# Designing a minibinder for an oxidoreductase catalytic domain

The target is a bacterial protein containing a pyruvate/ketoisovalerate oxidoreductase catalytic domain, and the sequence here may be just one domain of it.

Target sequence: MRELRFHGRGGQGTVVASKLLAVALFREGRQVQSFPAFGVERRGAPVTAFLRVSDAPILLRCEIIEPDDLVILDATLLGATDVTAGLKPGGSILINAERPPDAYPDLSRRFRVATVDASGIAQRFGLGSKTQPIVNTAVLGALALTTELVTLDSVCDAIREEVPHQAEANVSAARAAAEAVQRAAEPTLLHV

Starting binder, 64 residues: MAVRRVGEGRYYVLERLPDGRYMLYFVASRKVPEEDFAELEPEDVEKLRRSGISAEQLDEFLNF

Structure prediction before any mutation:
């Protein structure tokens, strides 16, 4: 079983991102559970969502305390809260950010960091507003590449199935993000 | 525990937490056996709202 935790802010499509990933994984024959952390929403407040994926029935009903992977839809959360709490050693982190992974040296020492400018991509494809782009589909495109949990094609098919407006723009954003995502070098290949 | 089917192998499952709050799960599986569940009712949605879920978050999670 693999457990993912999503961190964003209200209005960024954090909850929808976890549900779209669930649909993509289900299209590949996986068993999936997706749910938000329920709580009082405040303007600009942190939003958390969870996903579990397995080849066996998922009987757990609790929040994810020790994720295998993190998805950070808003990089300002890295300074505001400890979003890495409980992340397993060597776990992966995908950050919506313009900067490359080496801009996050403390995280990159402990975790497999990847970055993608999903906000710039979403703006380019007209997703959401200029000041509040909707980044969730672009982030999922990058996530397919960095985790290999799901194929990019399954993410795109899930978007076409589930997203009622601008489905093709969202697919284009997911594909662009998968091409643009920057990953930290794997330690075994770079220590010569 | 209440269930809402939204497609082949896709369900919303309403469950009460030990602290008395309610949670809603999206479950996607071709192998999950159905338990004996009541259909989700409008009053079940209100239980989620009283558990601190905003109307916007709940609407976003239940619909796209």
């Amino acid at each position: 079983m693999r457990e993912l935790r999503f961190h964003g802010r209200g209005g960024q499509g954090t909850v929808v991102a976890s549900k779209l990933l669930a649909v993509a994984l289900f299209r590949e024959g996986r068993q999936v559970q997706s749910f938000p952390a329920f709580g009082v929403e405040r303007r600009g407040a942190p939003v958390t969502a969870f996903l579990r994926v397995s080849d066996a029935p998922i009987l757990l009903r609790c929040e994810i305390i020790e994720p295998d992977d993190l998805v950070i839809l808003d990089a300002t959360l890295l300074g505001a809260t400890d979003v890495t709490a409980g992340l397993k050693p060597g776990g992966s982190i995908l950050i919506n950010a313009e900067r490359p992974p080496d801009a996050y040296p403390d995280l990159s020492r402990r975790f497999r960091v990847a970055t993608v400018d999903a906000s710039g991509i979403a703006q380019r494809f007209g997703l959401g507003s200029k000041t509040q782009p909707i980044v969730n589909t672009a982030v999922l495109g990058a996530l397919a590449l960095t985790t290999e949990l799901v194929t990019l094609d399954s993410v795109c098919d899930a978007i076409r199935e589930e997203v009622p407006h601008q489905a093709e723009a969202n697919v284009s954003a997911a594909r662009a993000a998968a091409e643009a995502v920057q990953r930290a070098a794997e330690p075994t290949l770079l220590h010569v | 525990m209440a269930v809402r089917r939204v497609g082949e192998g896709r369900y919303y499952v309403l469950e009460r937490l030990p602290d008395g709050r309610y949670m809603l799960y999206f479950v996607a599986s071709r192998k999950v056996p159905e338990e004996d569940f009541a259909e989700l009712e409008p009053e079940d949605v209100e239980k989620l709202r009283r558990s601190g879920i905003s109307a916007e978050q709940l609407d976003e999670f239940l619909n796209f």

The site centres on a target strand running from Gln31 to Pro36. Helices beside it supply Val15, Val16, Lys19, Ala22, Val23, Phe26, Glu161 and Glu162, while loops contribute Phe38 and Arg61 to Glu63.

All structures and binding outcomes here are computed, not measured. Each candidate carries one or two mutations of the template, meaning the best design so far, and is compared with it.

## The binder's second helix and third strand

Binder Phe61 rests against target Val15, Lys19, Ser34, Phe35 and Pro36, with its backbone hydrogen-bonded to Lys19, a residue that binder Leu62 only grazes. Is mutating phenylalanine 61 to aspartate and leucine 62 to glutamine an upgrade for binding?

No, it is predicted to be a large downgrade, with no reliable binding pose. Putting a charge in a largely nonpolar pocket is a plausible cause, although the two mutations cannot be separated.

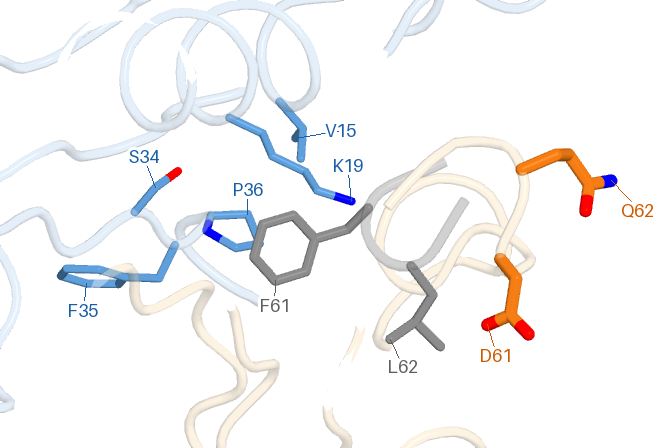
Phenylalanine 61 to aspartate and leucine 62 to glutamine, overlaid on the template's pose, with old side chains gray, new ones orange, and target Val15, Lys19 and Ser34 to Pro36 blue. These views use one predicted model apiece and draw its polar contacts as dashes; some don't hold up in repeat predictions, and the text doesn't count them.

Binder Ala28 touches target Phe26 and shares a backbone hydrogen bond with target Val32. Which tag fits alanine 28 to tryptophan: better, worse or tie?

Worse, by prediction, and the binder's placement becomes uncertain. There is probably too little room for a bulky ring where the strands pair.

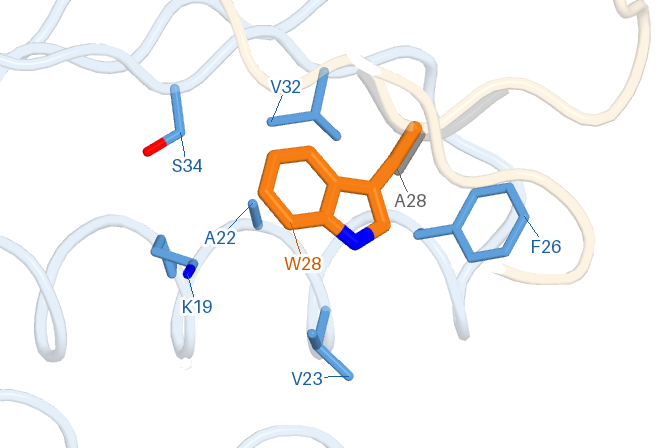
Alanine 28 to tryptophan, near target Ala22, Phe26 and Val32.

Binder Met23 lies against target Phe35 and Phe38, and binder Arg30 against target Phe26. Is methionine 23 to tryptophan, with arginine 30 to histidine, an improvement over the template?

No, predicted binding is on par. The tryptophan also reaches target Arg61, Cys62 and Glu63, while the histidine adds contact with target Gly29 and a hydrogen bond to the backbone of target Phe26. The contacts do not explain why nothing is gained.

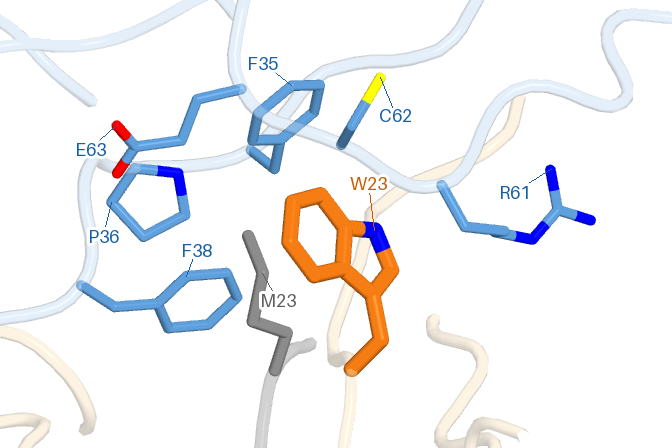
Methionine 23 to tryptophan, with target Phe35, Phe38 and Arg61 to Glu63.

The binder's own Phe26 nestles among target Lys19, Ala22, Val23 and Ser34, pairing backbones with Ser34. Binder Gln57 touches target Glu41. Is phenylalanine 26 to serine, with glutamine 57 to glycine, an upgrade?

No, the prediction is a steep downgrade, without a dependable pose. Serine may leave the ring's pocket empty, and glycine may loosen the binder's helix.

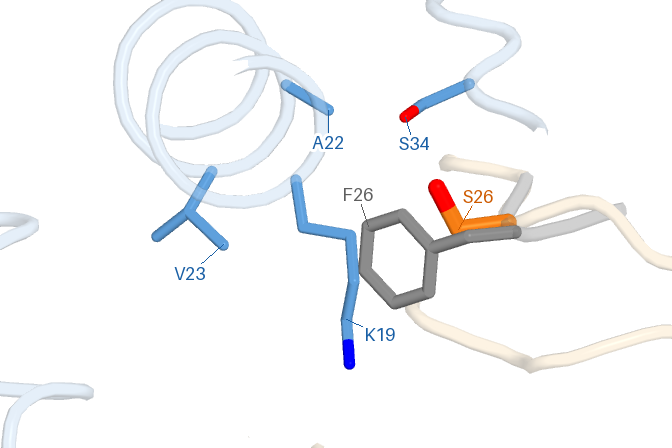
Phenylalanine 26 to serine, facing target Lys19, Ala22, Val23 and Ser34.

Binder Ala28 still sits by target Phe26 and Val32. Is alanine 28 to arginine an upgrade over the template?

No, computed binding is far worse, and no convincing pose emerges. Since tryptophan also loses here, size is the likely problem, perhaps compounded by charge.

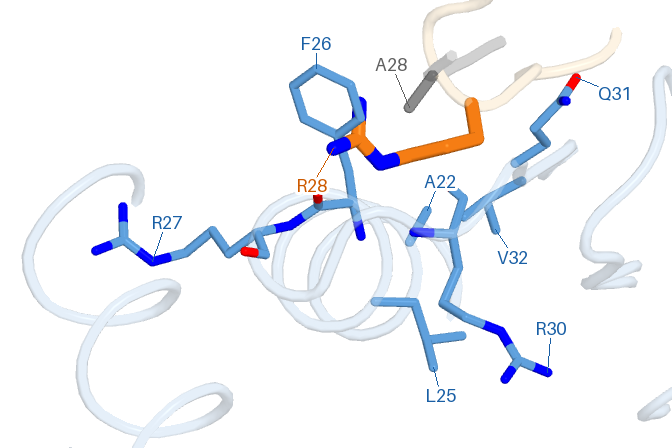
Alanine 28 to arginine, overlaid on the template's pose near target Leu25, Phe26 and Val32.

Binder Met23 meets target Phe35 and Phe38, while binder Phe26 fills the space by target Ala22 and Val23. Is methionine 23 to isoleucine, with phenylalanine 26 to alanine, better, worse or a tie?

Far worse in the prediction, with the pose left in doubt. Losing the ring is again a suspect, though the isoleucine could contribute.

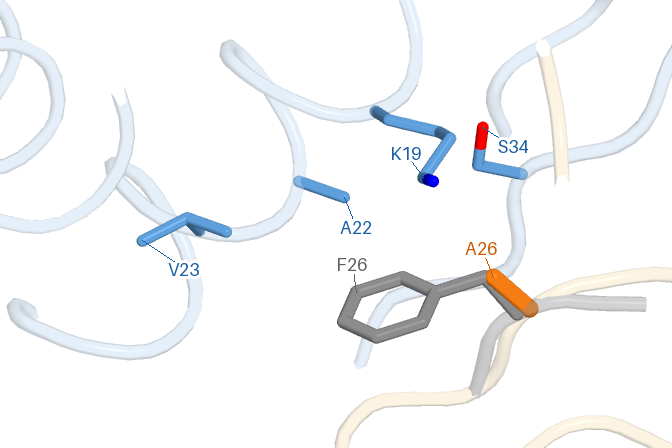
Phenylalanine 26 to alanine, with target Lys19, Ala22, Val23 and Ser34.

Binder Phe26 spans the target's helix and strand, from Lys19 to Ser34. Is phenylalanine 26 to arginine, on its own, an improvement?

No, it is a large predicted step backward, and the binder cannot be placed reliably. This candidate isolates the position, and suggests that the pocket needs nonpolar bulk that a long, charged side chain cannot supply.

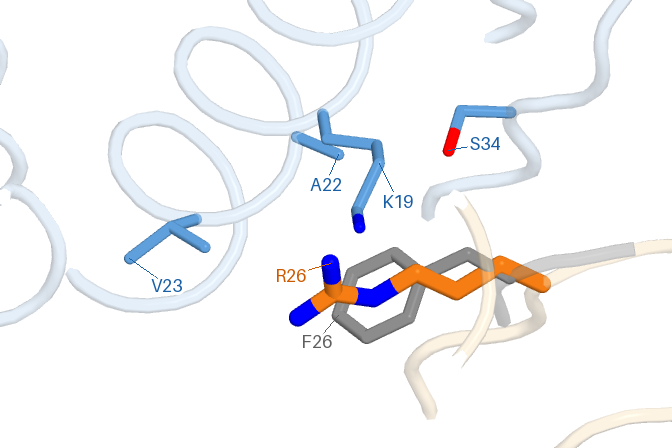
Phenylalanine 26 to arginine, among target Lys19, Ala22, Val23 and Ser34.

Binder Met23 remains against target Phe35 and Phe38. Is methionine 23 to tryptophan alone an upgrade?

No, it is modelled as more of a sidegrade. The ring keeps target Phe35 and gains Arg61, Cys62 and Glu63, but gives up Phe38. The position seems to tolerate extra bulk without rewarding it, and the earlier histidine apparently makes little difference.

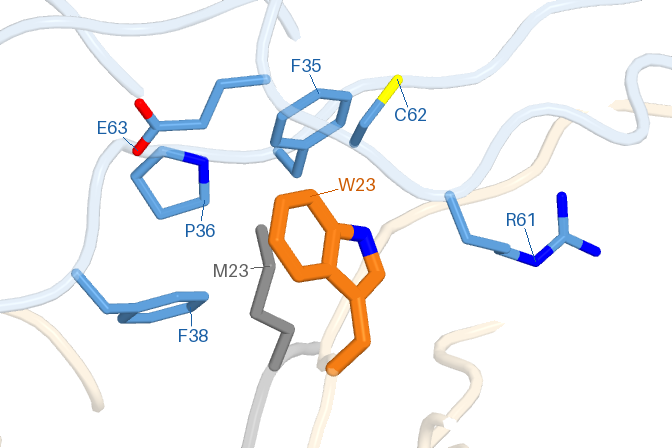
Methionine 23 to tryptophan, beside target Phe35, Phe38 and Arg61 to Glu63.

Binder Phe26 and Phe61 occupy neighbouring pockets, both touching target Lys19 and Ser34. Is phenylalanine 26 to methionine, with phenylalanine 61 to tryptophan, an upgrade over the template?

No, a severe downgrade is predicted, with no trustworthy pose. Both replacements are hydrophobic, so shape probably matters in at least one pocket. The starting design remains the template.

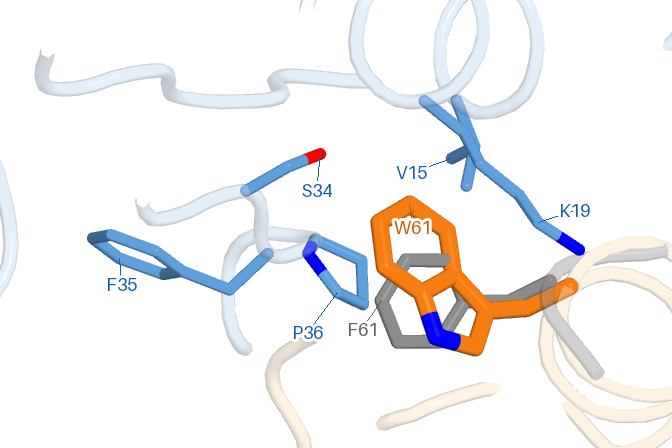
Phenylalanine 61 to tryptophan, with target Val15, Lys19 and Ser34 to Pro36.

## Around target Phe35 and Phe38

Binder Tyr25 lies against target Gln33, Phe35 and Arg61, and hydrogen-bonds to that arginine's backbone. Which tag fits tyrosine 25 to phenylalanine: better, worse or tie?

Better, by prediction, and this candidate becomes the template. The ring keeps its neighbours without the hydrogen bond, while binder Val13 now reaches target Arg61 and binder Met23 reaches target Cys62 and Glu63. Burying the hydroxyl may cost more than its bond repays.

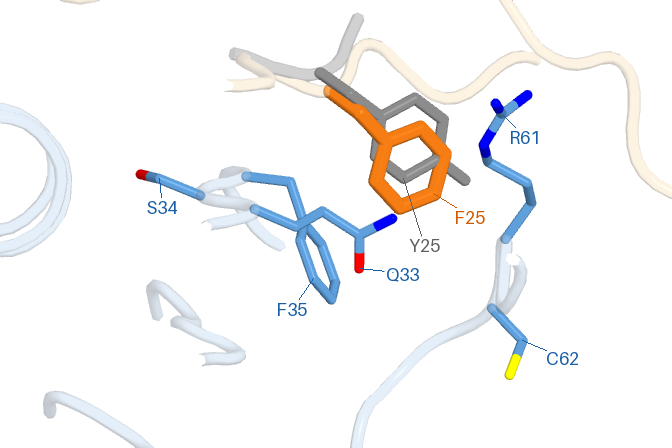
Tyrosine 25 to phenylalanine, with target Gln33, Phe35 and Arg61.

In this template, binder Arg21 touches target Phe38, and Ile53, in a binder loop, touches target Pro36 and Phe38. Is arginine 21 to leucine, with isoleucine 53 to glutamine, an improvement?

No, predicted binding takes a step backward. The leucine makes no lasting contact, the glutamine keeps only Phe38, and binder Leu17 and Ser51 lose touch with that ring. Poorer coverage of this nonpolar patch may be responsible, through either mutation or both.

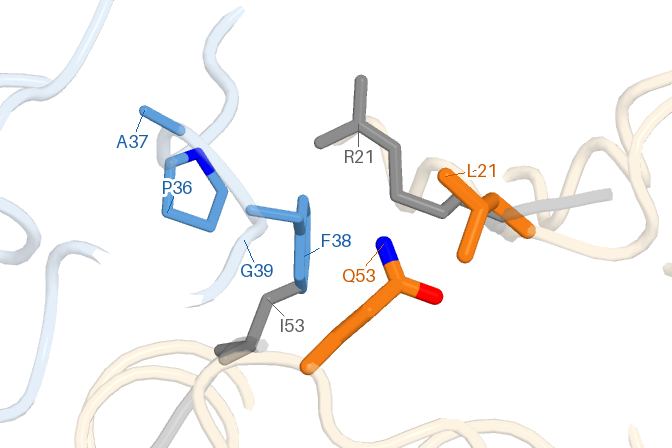
Arginine 21 to leucine and isoleucine 53 to glutamine, beside target Pro36 to Gly39.

Binder Ile53 therefore stays against target Pro36 and Phe38. Is isoleucine 53 to tyrosine an upgrade?

Yes, it is a predicted upgrade and is carried forward. The tyrosine covers target Pro36, Ala37 and Phe38, and binder Gln57 gains a hydrogen bond to the Ala37 backbone, although binder Glu15 loses its salt bridge to target Arg61. A broad ring likely fits this stretch better.

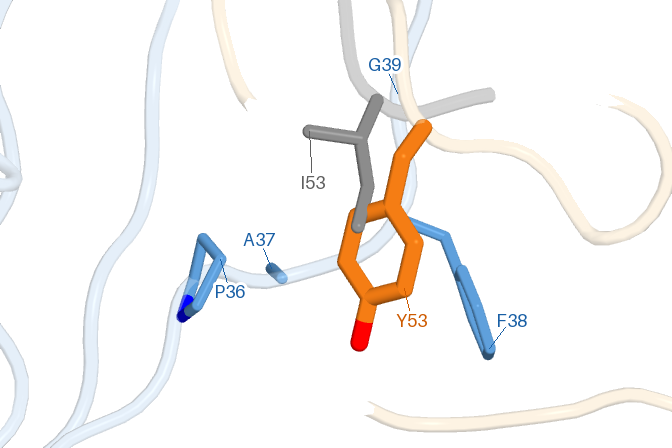
Isoleucine 53 to tyrosine, beside target Pro36 to Gly39.

Binder Phe25 contacts target Gln33, Phe35 and Arg61. With binder Tyr53 in place, is phenylalanine 25 to tyrosine an upgrade over the template?

No, it is a computed downgrade, so phenylalanine stays. The tyrosine has the same neighbours but makes no hydrogen bond to the target, and binder Arg30 loses its hold on target Phe26. This supports the idea that the hydroxyl is a liability here.

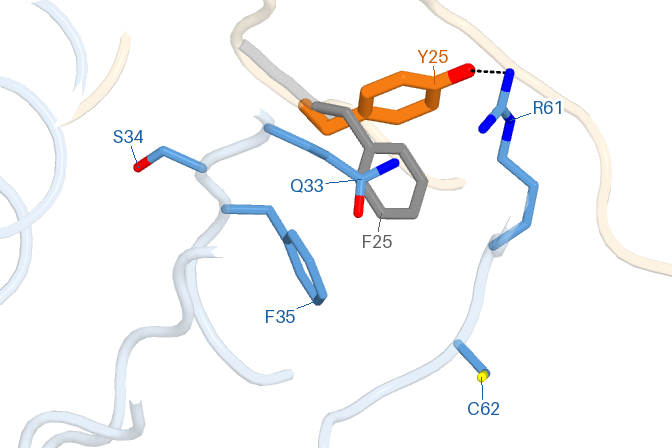
Phenylalanine 25 to tyrosine, with target Gln33, Phe35 and Arg61.

## The rim and the binder's first helix

Lys31, in a binder loop, only brushes target Gln31, and Val45, in the binder's first helix, has no persistent target contact. Is lysine 31 to aspartate, with valine 45 to isoleucine, better, worse or a tie?

Better in predicted binding, and both mutations join the template. The aspartate hydrogen-bonds to target Gln31, binder Glu60 gains contact with target Val15, and the isoleucine stays off the interface. The new bond is a plausible reason, but an effect of isoleucine on the binder's fold cannot be excluded.

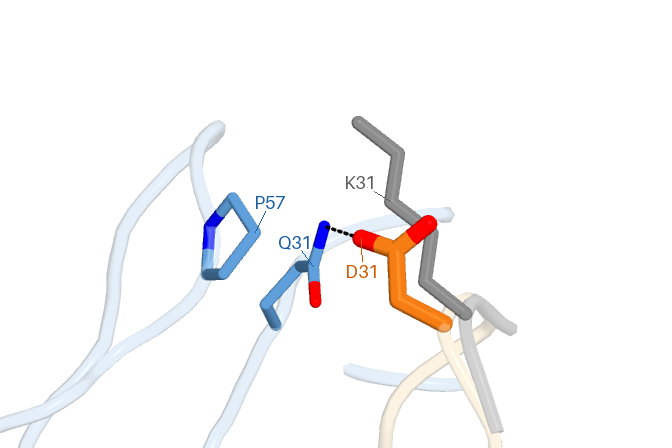
Lysine 31 to aspartate, near target Gln31 and Pro57.

Binder Arg50, in the same helix as Ile45, makes no regular contact with the target. Is arginine 50 to lysine an improvement?

No, it is expected to bind on par, and the template stands. The lysine also stays clear of the target, so this charge-preserving swap probably changes little.

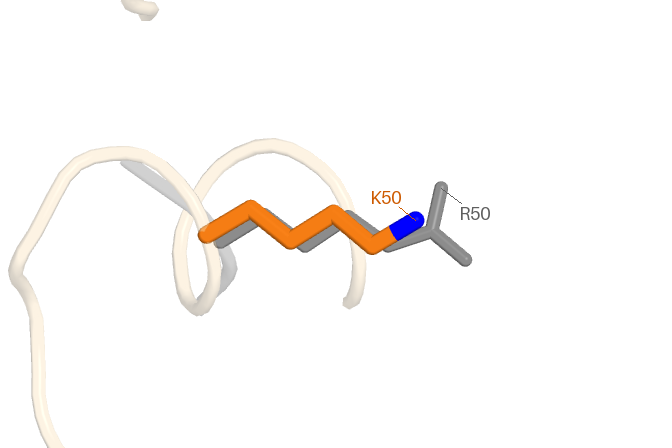
Arginine 50 to lysine, with no target residue near enough to draw.

## The interface as a whole

The best design carries tyrosine 25 to phenylalanine, lysine 31 to aspartate, valine 45 to isoleucine and isoleucine 53 to tyrosine. It is predicted to bind far better than the start, with a confidently modelled interface.

Final sequence: MAVRRVGEGRYYVLERLPDGRYMLFFVASRDVPEEDFAELEPEDIEKLRRSGYSAEQLDEFLNF

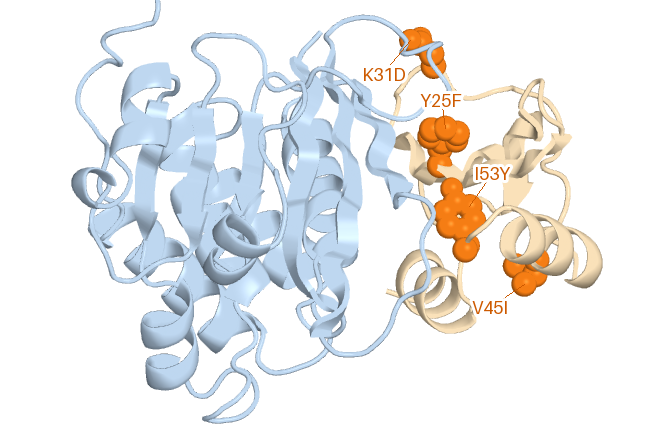
The final complex, with the target pale blue, the binder pale orange and the mutated side chains as orange spheres.

The predictions favor a binder strand that pairs with the backbone of target Val32 and Ser34, with phenylalanine at binder position 26 and a small residue such as alanine at 28. They also favor keeping binder Phe61, though it is only ever mutated alongside another residue. Around this core, they prefer phenylalanine to tyrosine at binder position 25, tyrosine at 53 over target Pro36 and Phe38, and possibly a hydrogen-bond acceptor at 31. Binder position 23 accepts methionine or tryptophan.

The changes to avoid are bulk at binder position 28, replacement of the phenylalanines at 26 and 61, and mutations that uncover target Phe38.